The target was the FAD assembly factor SdhE from Alphaproteobacteria.

Target sequence: MTLDHMRLPGNRQAGGKMEEHEERLRKLRMRSWRRGIKEMDLILGPFSDSEIEAMSPADLDLYEVLLNENDQDLYPWITARFSGNHPGPEQFSALLDRVADFARDRLAKKN

Starting antibody Fv, numbered sequentially along each chain: VH: QVQLQESGPGLVAPSQSLSITCTVSGFSLSKSTVNWVRQPPGKGLEWLGMILTLGLTIYNSALKSRLSISKDNSKSQVFLKMNSLHTDDTARYYCARINGADMDYWGQGTTVTVSS VL: DIVLTQSPASLSASVGETVTITCRASGNINYQLAWYQQKQGKSPQLLVYYADELYDGVPSRFSGSGSGTQYSLKINSLQPDDFGSYYCQHDYLDDTFGGGTKLEIK

Modelled complex:
């Protein structure tokens, strides 16, 4: 699945930084929701809807890099944190903690 | 070719349990999510729950206390169990796959009648 | 839990007309909405996913739109084969269906 399937809002003339930023957020939300397994959709999708708008530029860049990782790696990195283990690359450790904290309560209520 | 087929008991008495098996072919359960959906006669679709690729289960909250979904990847089978049946549980029961898009392949369904 | 309210519950239309069916969510579902068609006696068939993506093989006279809590399915130039029931469904953690819209030939 590619980003070219994402629907964008209407015409944007010389868009300011705000319009370019909003378009980036929309694309990142799409990438968060369109994963390879449904588990990751349900972890990253709602996280992106709630959390990425307020991220610093540096954190948003790191989030974008995280989205390039395979779901087969992301899923155990995130879900191991539900049990107090913190696997995965050190560069993502704080971000993975944040994603896991967000997902833990939501998934526990539905399981 | 992708195929799902439900197999159930047909007629079940109230207060008993319902067990339905969804047998799949043409895809791997280890790479797909399977949903259970039912439809009472003349009524709309009601989502029951799903079992995700890696085995996480999510249920319709109104029915959660009576539902159990499990699977056996090696047998290509997904199982639905519903306890404490009522006549209102009379419906056609479907299994449906998610892979990439939403529920793109559905079984033809099996009718379960709950009657004394 | 997010509830979907679908309207109208039933609709009569003639071949060649354009119709719109709506689906309102009780909370923001951010494009996580699909549309299904069910013909009498048949299993449901996926039409649209992610609010506006046509499933492979679905005619382009079908289109989905919307955002946030408000979504629509539009069917241009109705054909005889389009009559039946239509359901919306969200994917926002649980997979709840709307109540359905029955589309009948006038």
């Amino acid at each position: 699945m590619t980003l070219d399937h994402m629907r964008l809002p209407g015409n944007r003339q010389a868009g300011g930084k705000m319009e370019e930023h909003e378009e980036r957020l929309r694309k990142l939300r799409m990438r968060s929701w369109r994963r390879g397994i449904k588990e990751m959709d349900l972890i990253l999708g709602p996280f992106s809807d709630s959390e990425i708008e307020a991220m610093s530029p540096a954190d948003l860049d790191l989030y974008e890099v995280l989205l390039n990782e395979n779901d087969q790696d992301l899923y155990p990195w995130i879900t191991a944190r539900f049990s107090g283990n913190h696997p995965g690359p050190e560069q993502f450790s704080a971000l993975l903690d944040r994603v896991a904290d967000f997902a833990r309560d939501r998934l526990a209520k539905k399981n | 070719q992708v195929q799902l087929q439900e197999s159930g008991p047909g007629l079940v008495a109230p207060s008993q349990s319902l067990s339905i098996t969804c047998t799949v072919s043409g895809f791997s359960l280890s790479k797909s999510t399977v949903n259970w959906v039912r439809q009472p006669p003349g009524k709309g679709l009601e989502w029951l729950g799903m079992i995700l690729t890696l085995g996480l289960t999510i249920y319709n909250s109104a029915l959660k206390s009576r539902l159990s979904i499990s699977k056996d990847n090696s047998k290509s089978q997904v199982f639905l169990k519903m306890n404490s049946l009522h006549t209102d549980d009379t419906a056609r029961y479907y299994c449906a796959r998610i892979n990439g898009a939403d529920m793109d392949y559905w079984g033809q369904g099996t009718t379960v009648t709950v009657s004394s | 839990d997010i509830v979907l309210t679908q309207s109208p519950a039933s609709l009569s239309a003639s071949v060649g007309e354009t119709v719109t069916i709506t689906c309102r969510a009780s909370g923001n579902i951010n494009y996580q909405l699909a549309w299904y068609q069910q013909k009498q006696g048949k299993s449901p068939q996926l039409l649209v996913y992610y609010a506006d993506e046509l499933y492979d093989g679905v005619p382009s006279r079908f289109s989905g739109s919307g955002s946030g809590t408000q979504y629509s399915l539009k069917i241009n130039s109705l054909q005889p084969d389009d009559f039946g029931s239509y359901y919306c469904q969200h994917d926002y953690l649980d997979d709840t269906f709307g109540g359905g819209t029955k589309l009948e030939i006038k």

All structures and effects described here come from a prediction model and may not reflect real binding.

## Trial 1

Heavy-chain T53I (CDR-H2) with light-chain N30V and Q32R (CDR-L1) ranked about level with the starting design, which remained the reference for comparison. I53 kept its backbone hydrogen bond to target E39 and packed against that residue instead of I37. R32 added a salt bridge to target D41 and a hydrogen bond to the W33 backbone. Possibly offsetting this, V30 lost the hydrogen bond to target D49, and two salt bridges to target K110 disappeared.

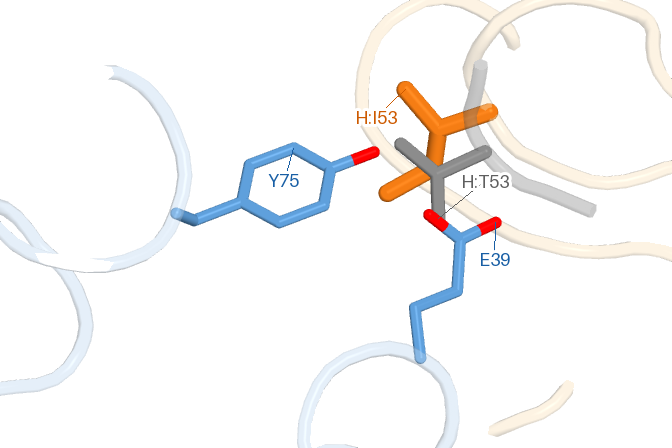
Heavy-chain T53I near target E39 and Y75, with the old binder overlaid on the new pose (old side chain gray, new orange, target residues blue). Dashes in these pictures mark polar contacts in a single prediction; a bond that most other predictions lack is treated as absent in the text.

## Trial 2

Heavy-chain L56I (CDR-H2) ranked far lower. L56 had rested against target N111, whereas the variant could not be placed reliably on the target. Branching nearer the backbone may have disturbed the loop, but that one contact does not explain so large a drop.

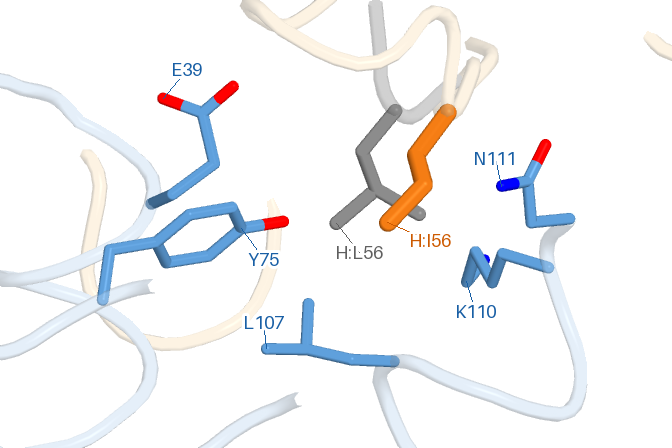
Heavy-chain L56I with target E39, Y75, L107, K110 and N111.

## Trial 3

With heavy-chain T53I and light-chain Q32R and L93Y (CDR-L3), the modelled interaction got stronger, and this design became the reference. R32 again paired with target D41, while I53 lay against target E39 and Y75. L93 had touched target R106 and K110. The larger Y93 kept R106, reached W33 and P46, and hydrogen-bonded to D49 and, through its backbone, to K110. A ring tipped with a hydroxyl plausibly suits this mixed surface, although the difference from trial 1 could also reflect keeping light-chain N30.

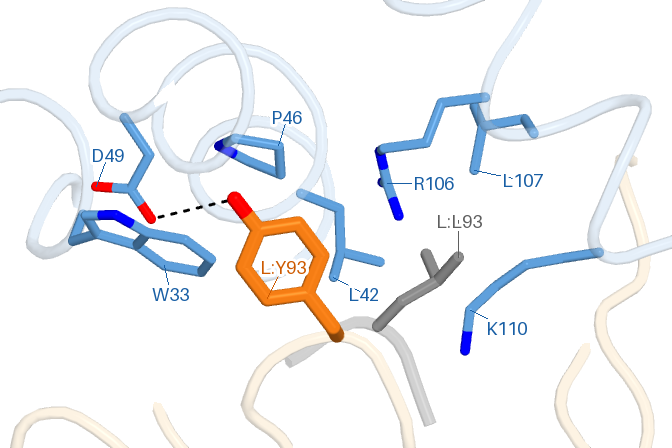
Light-chain L93Y with target W33, L42, P46, D49, R106, L107 and K110.

## Trial 4

Combining heavy-chain L54F (CDR-H2) and I98E (CDR-H3) with light-chain R32Q was expected to reduce affinity. E98 gained a salt bridge to target K38, but Q32 gave up the one to D41 and the hydrogen bond to W33. F54 contacted target E39 and Y75 but lost T79. The losses apparently outweighed the new charge pair, though no swap was isolated.

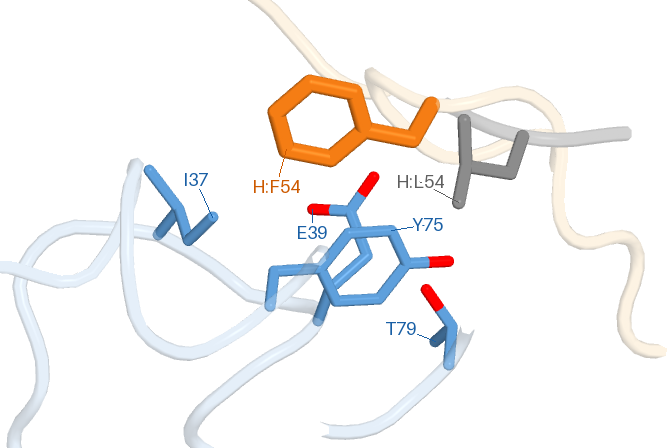
Heavy-chain L54F with target I37, E39, Y75 and T79.

## Trial 5

Heavy-chain G100Q (CDR-H3) with light-chain R32K and Y92R (CDR-L3) ranked much lower, yielding no dependable binding pose. G100 had grazed target G36, I37 and K38, perhaps leaving little room for a side chain. R32 and Y92 had both packed against target W33 while bonding to D41 and D49, respectively. Any of the three swaps could have been responsible.

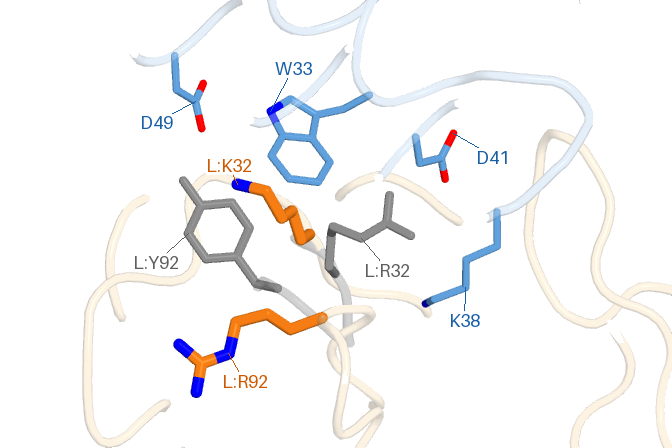
Light-chain R32K and Y92R with target W33, K38, D41 and D49.

## Trial 6

The modelled interaction weakened with heavy-chain T33H (CDR-H1), M50L and L52S (both CDR-H2). H33 traded a hydrogen bond to target E39 for one to the K38 backbone, L50 only brushed K38, and S52 replaced packing on E39 with a hydrogen bond. The pose shifted, and heavy-chain I53 and L54 lost contacts too, suggesting that polar bonds did not compensate for looser packing.

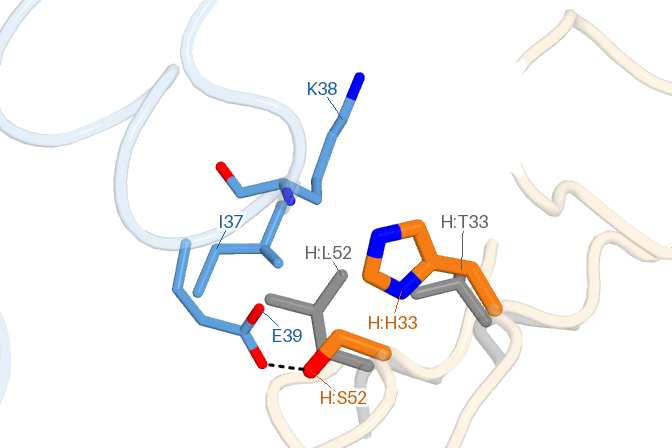
Heavy-chain T33H and L52S with target I37, K38 and E39, the old binder overlaid on the new pose.

## Trial 7

Heavy-chain I53V and I98V with light-chain R32Y ranked far below the reference. The complex was too uncertain to assign contacts. The valines shortened side chains that had packed on target E39, Y75 and K38, and tyrosine removed the charge facing target D41, so the cause remained open.

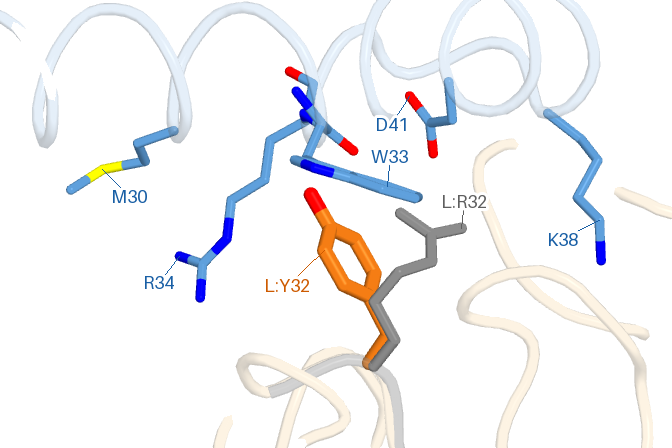
Light-chain R32Y with target M30, W33, R34, K38 and D41, the variant overlaid on the earlier pose.

## Trial 8

Light-chain D94Q (CDR-L3) was expected to reduce affinity. D94 had only skimmed target K110, and Q94 made no lasting contact. Hydrogen bonds from heavy-chain T57 and K64 to target N111 and K110 also vanished. The negative charge may have helped hold the target's lysine-rich end in place.

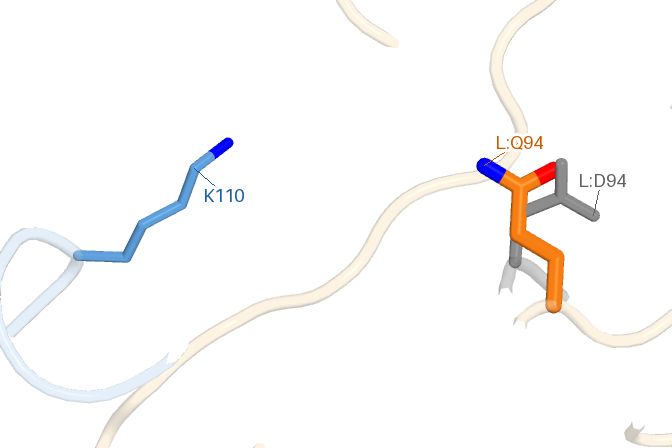
Light-chain D94Q with target K110.

## Trial 9

Heavy-chain T57K (CDR-H2) left the ranking essentially unchanged and was not kept. The backbone hydrogen bond to target N111 gave way to a glancing contact, suggesting that this bond mattered little.

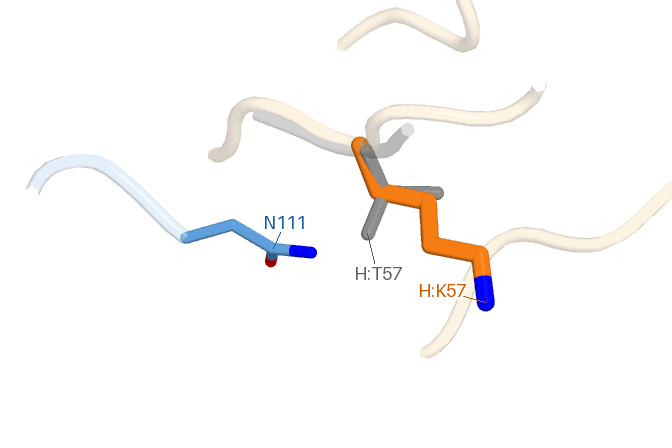
Heavy-chain T57K with target N111, the old binder overlaid on the new pose.

## Trial 10

Pairing heavy-chain I58G (CDR-H2) with light-chain R32Y made the modelled interaction much weaker, and no credible pose emerged. Glycine removed the side chain that had packed on target K110, while tyrosine again could not supply the salt bridge to D41. Either loss might have been enough.

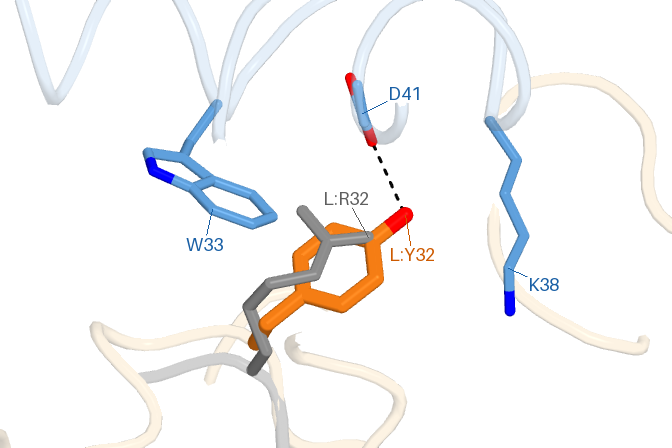
Light-chain R32Y with target W33, K38 and D41.

## Trial 11

Heavy-chain I98V with light-chain Y31F (CDR-L1) ranked higher, and both swaps entered the reference. V98 packed on target K38 as isoleucine had, and neither ring at light-chain 31 held a steady contact. The gain may have been indirect: heavy-chain I58 now reached target L107, and light-chain Y50 and Y93 packed on target D41 and D49. Since I98V was tolerated here, it was an unlikely sole cause of the drop in trial 7.

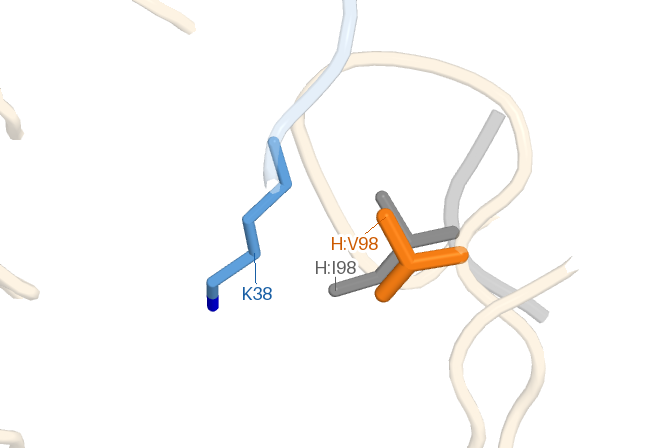
Heavy-chain I98V with target K38.

## Trial 12

Light-chain Y50Q (CDR-L2) weakened the modelled interaction. Y50 had lain against target R34, G36 and D41, hydrogen-bonding to D41 and the G36 backbone. Q50 merely grazed target W33 and R34, and the salt bridge from light-chain E53 to R34 was lost. A flexible amide apparently could not replace the broad ring against this target loop.

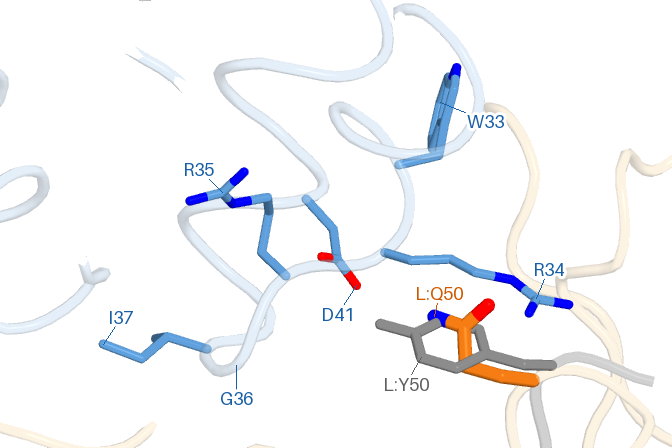
Light-chain Y50Q with target W33, R34, R35, G36, I37 and D41.

## Trial 13

For light-chain F31N and R32Y, a large reduction in affinity was expected. No reliable pose was found. F31 had lacked a stable target contact, making the loss of R32's bonds to target W33 and D41 the likelier cause. All three variants carrying R32Y had dropped sharply, though it was never tested alone.

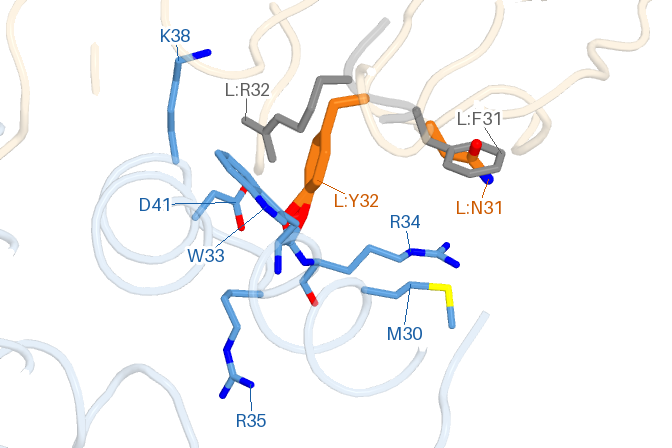
Light-chain R32Y and F31N with target M30, W33, R34, R35, K38 and D41.

## Trial 14

Heavy-chain L54I was expected to enhance affinity and was adopted into the reference. In the preceding reference, leucine had packed only on target T79. Isoleucine covered Y75, T79 and F82 and made a backbone hydrogen bond to Y75. With size and hydrophobicity unchanged, its branching probably fitted this largely aromatic helical face better.

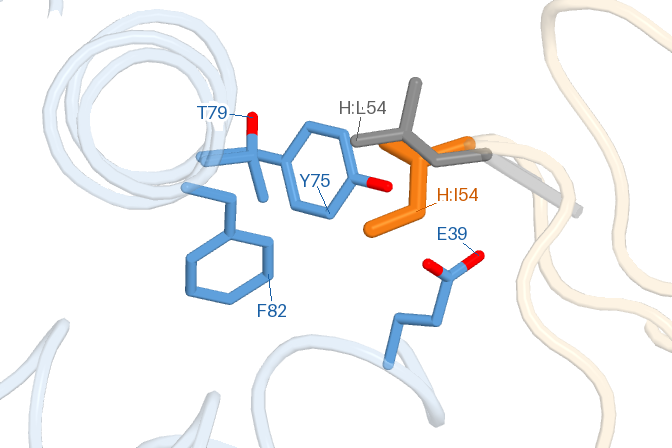
Heavy-chain L54I with target E39, Y75, T79 and F82.

## Trial 15

Heavy-chain I54N with light-chain N30I and F31E ranked lower. The pose moved, and N54 left target Y75, T79 and F82 to hydrogen-bond with the L107 backbone. I30 gained packing on target W33, while E31, like F31, barely reached R34. Light-chain R32 and D91 ended up near like charges, target K38 and D41. Losing the hydrophobic anchor was a plausible but unisolated cause.

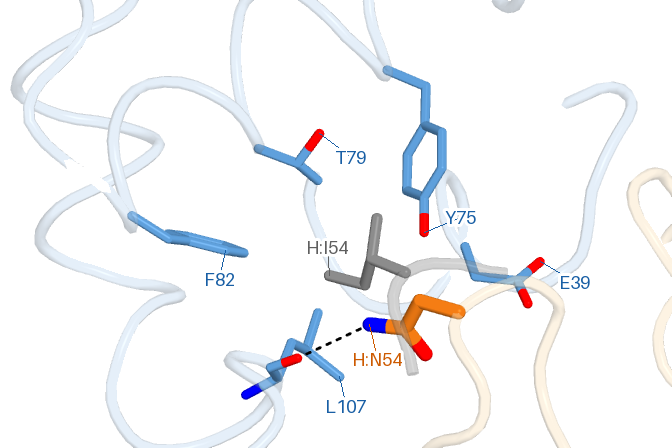
Heavy-chain I54N with target E39, Y75, T79, F82 and L107.

## Trial 16

With heavy-chain A101W (CDR-H3), the modelled interaction got weaker. Alanine had lightly touched target G36 and K38, and tryptophan added only slight contacts with R35 and D41. Light-chain Y50 lost its hydrogen bond to target G36 and its packing on G36 and D41, suggesting that the bulky ring crowded a useful neighbour.

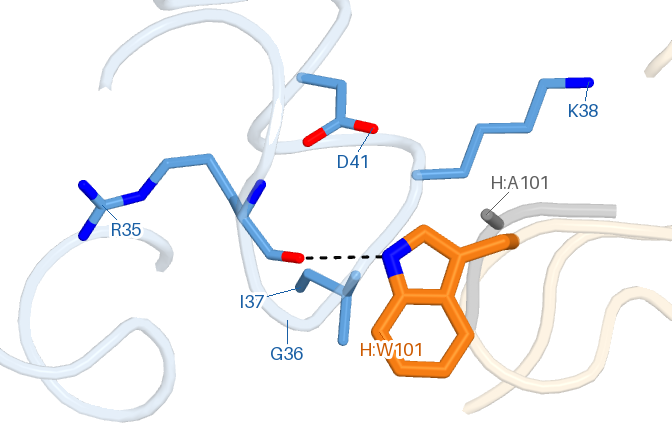
Heavy-chain A101W with target R35, G36, I37, K38 and D41.

## Trial 17

Light-chain Y92F made no appreciable difference to the ranking and was not retained. F92 still packed on target W33 but could not hydrogen-bond to D49. The hydroxyl thus appeared dispensable, perhaps because light-chain Y93 also bonded to D49 in the reference.

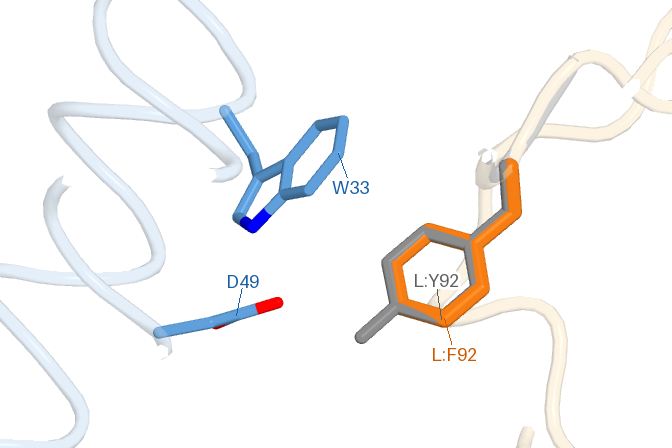
Light-chain Y92F with target W33 and D49.

## Final design and target preferences

The best design came from trial 14 and ranked far above the start, with a confidently predicted interface. It carried heavy-chain T53I, L54I and I98V and light-chain Y31F, Q32R and L93Y.

Final sequence: VH: QVQLQESGPGLVAPSQSLSITCTVSGFSLSKSTVNWVRQPPGKGLEWLGMILIIGLTIYNSALKSRLSISKDNSKSQVFLKMNSLHTDDTARYYCARVNGADMDYWGQGTTVTVSS VL: DIVLTQSPASLSASVGETVTITCRASGNINFRLAWYQQKQGKSPQLLVYYADELYDGVPSRFSGSGSGTQYSLKINSLQPDDFGSYYCQHDYYDDTFGGGTKLEIK

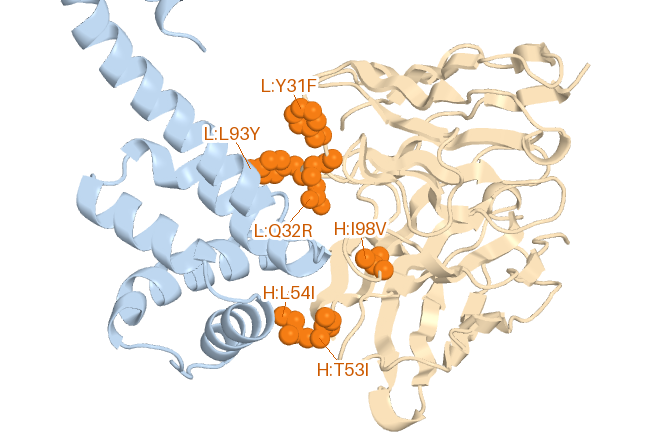
The final complex, with the target pale blue, the binder pale orange and side chains differing from the start as orange spheres.

On the heavy chain, the predictions favored hydrophobic CDR-H2 side chains: I53 against target E39 and Y75, I54 on Y75, T79 and F82, and L56 and I58 around F82, L107 and K110. Target K38 was held by packing from heavy-chain M50 and V98 and salt bridges from light-chain D91 and D95.

On the light chain, they favored arginine at 32 for target W33 and D41, tyrosine at 50 for the R34 loop and D41, and aromatic rings at 92 and 93 against W33, with Y93 also bonding to D49. Acidic light-chain residues complemented target R34 at positions 52 and 53, and probably K110 at 94.

The single swaps to avoid were heavy-chain L56I and A101W and light-chain Y50Q and D94Q. With less certainty, because they were tested only in combinations, the predictions also disfavored replacing light-chain R32, enlarging heavy-chain G100, and exchanging hydrophobic CDR-H2 residues for polar ones or glycine.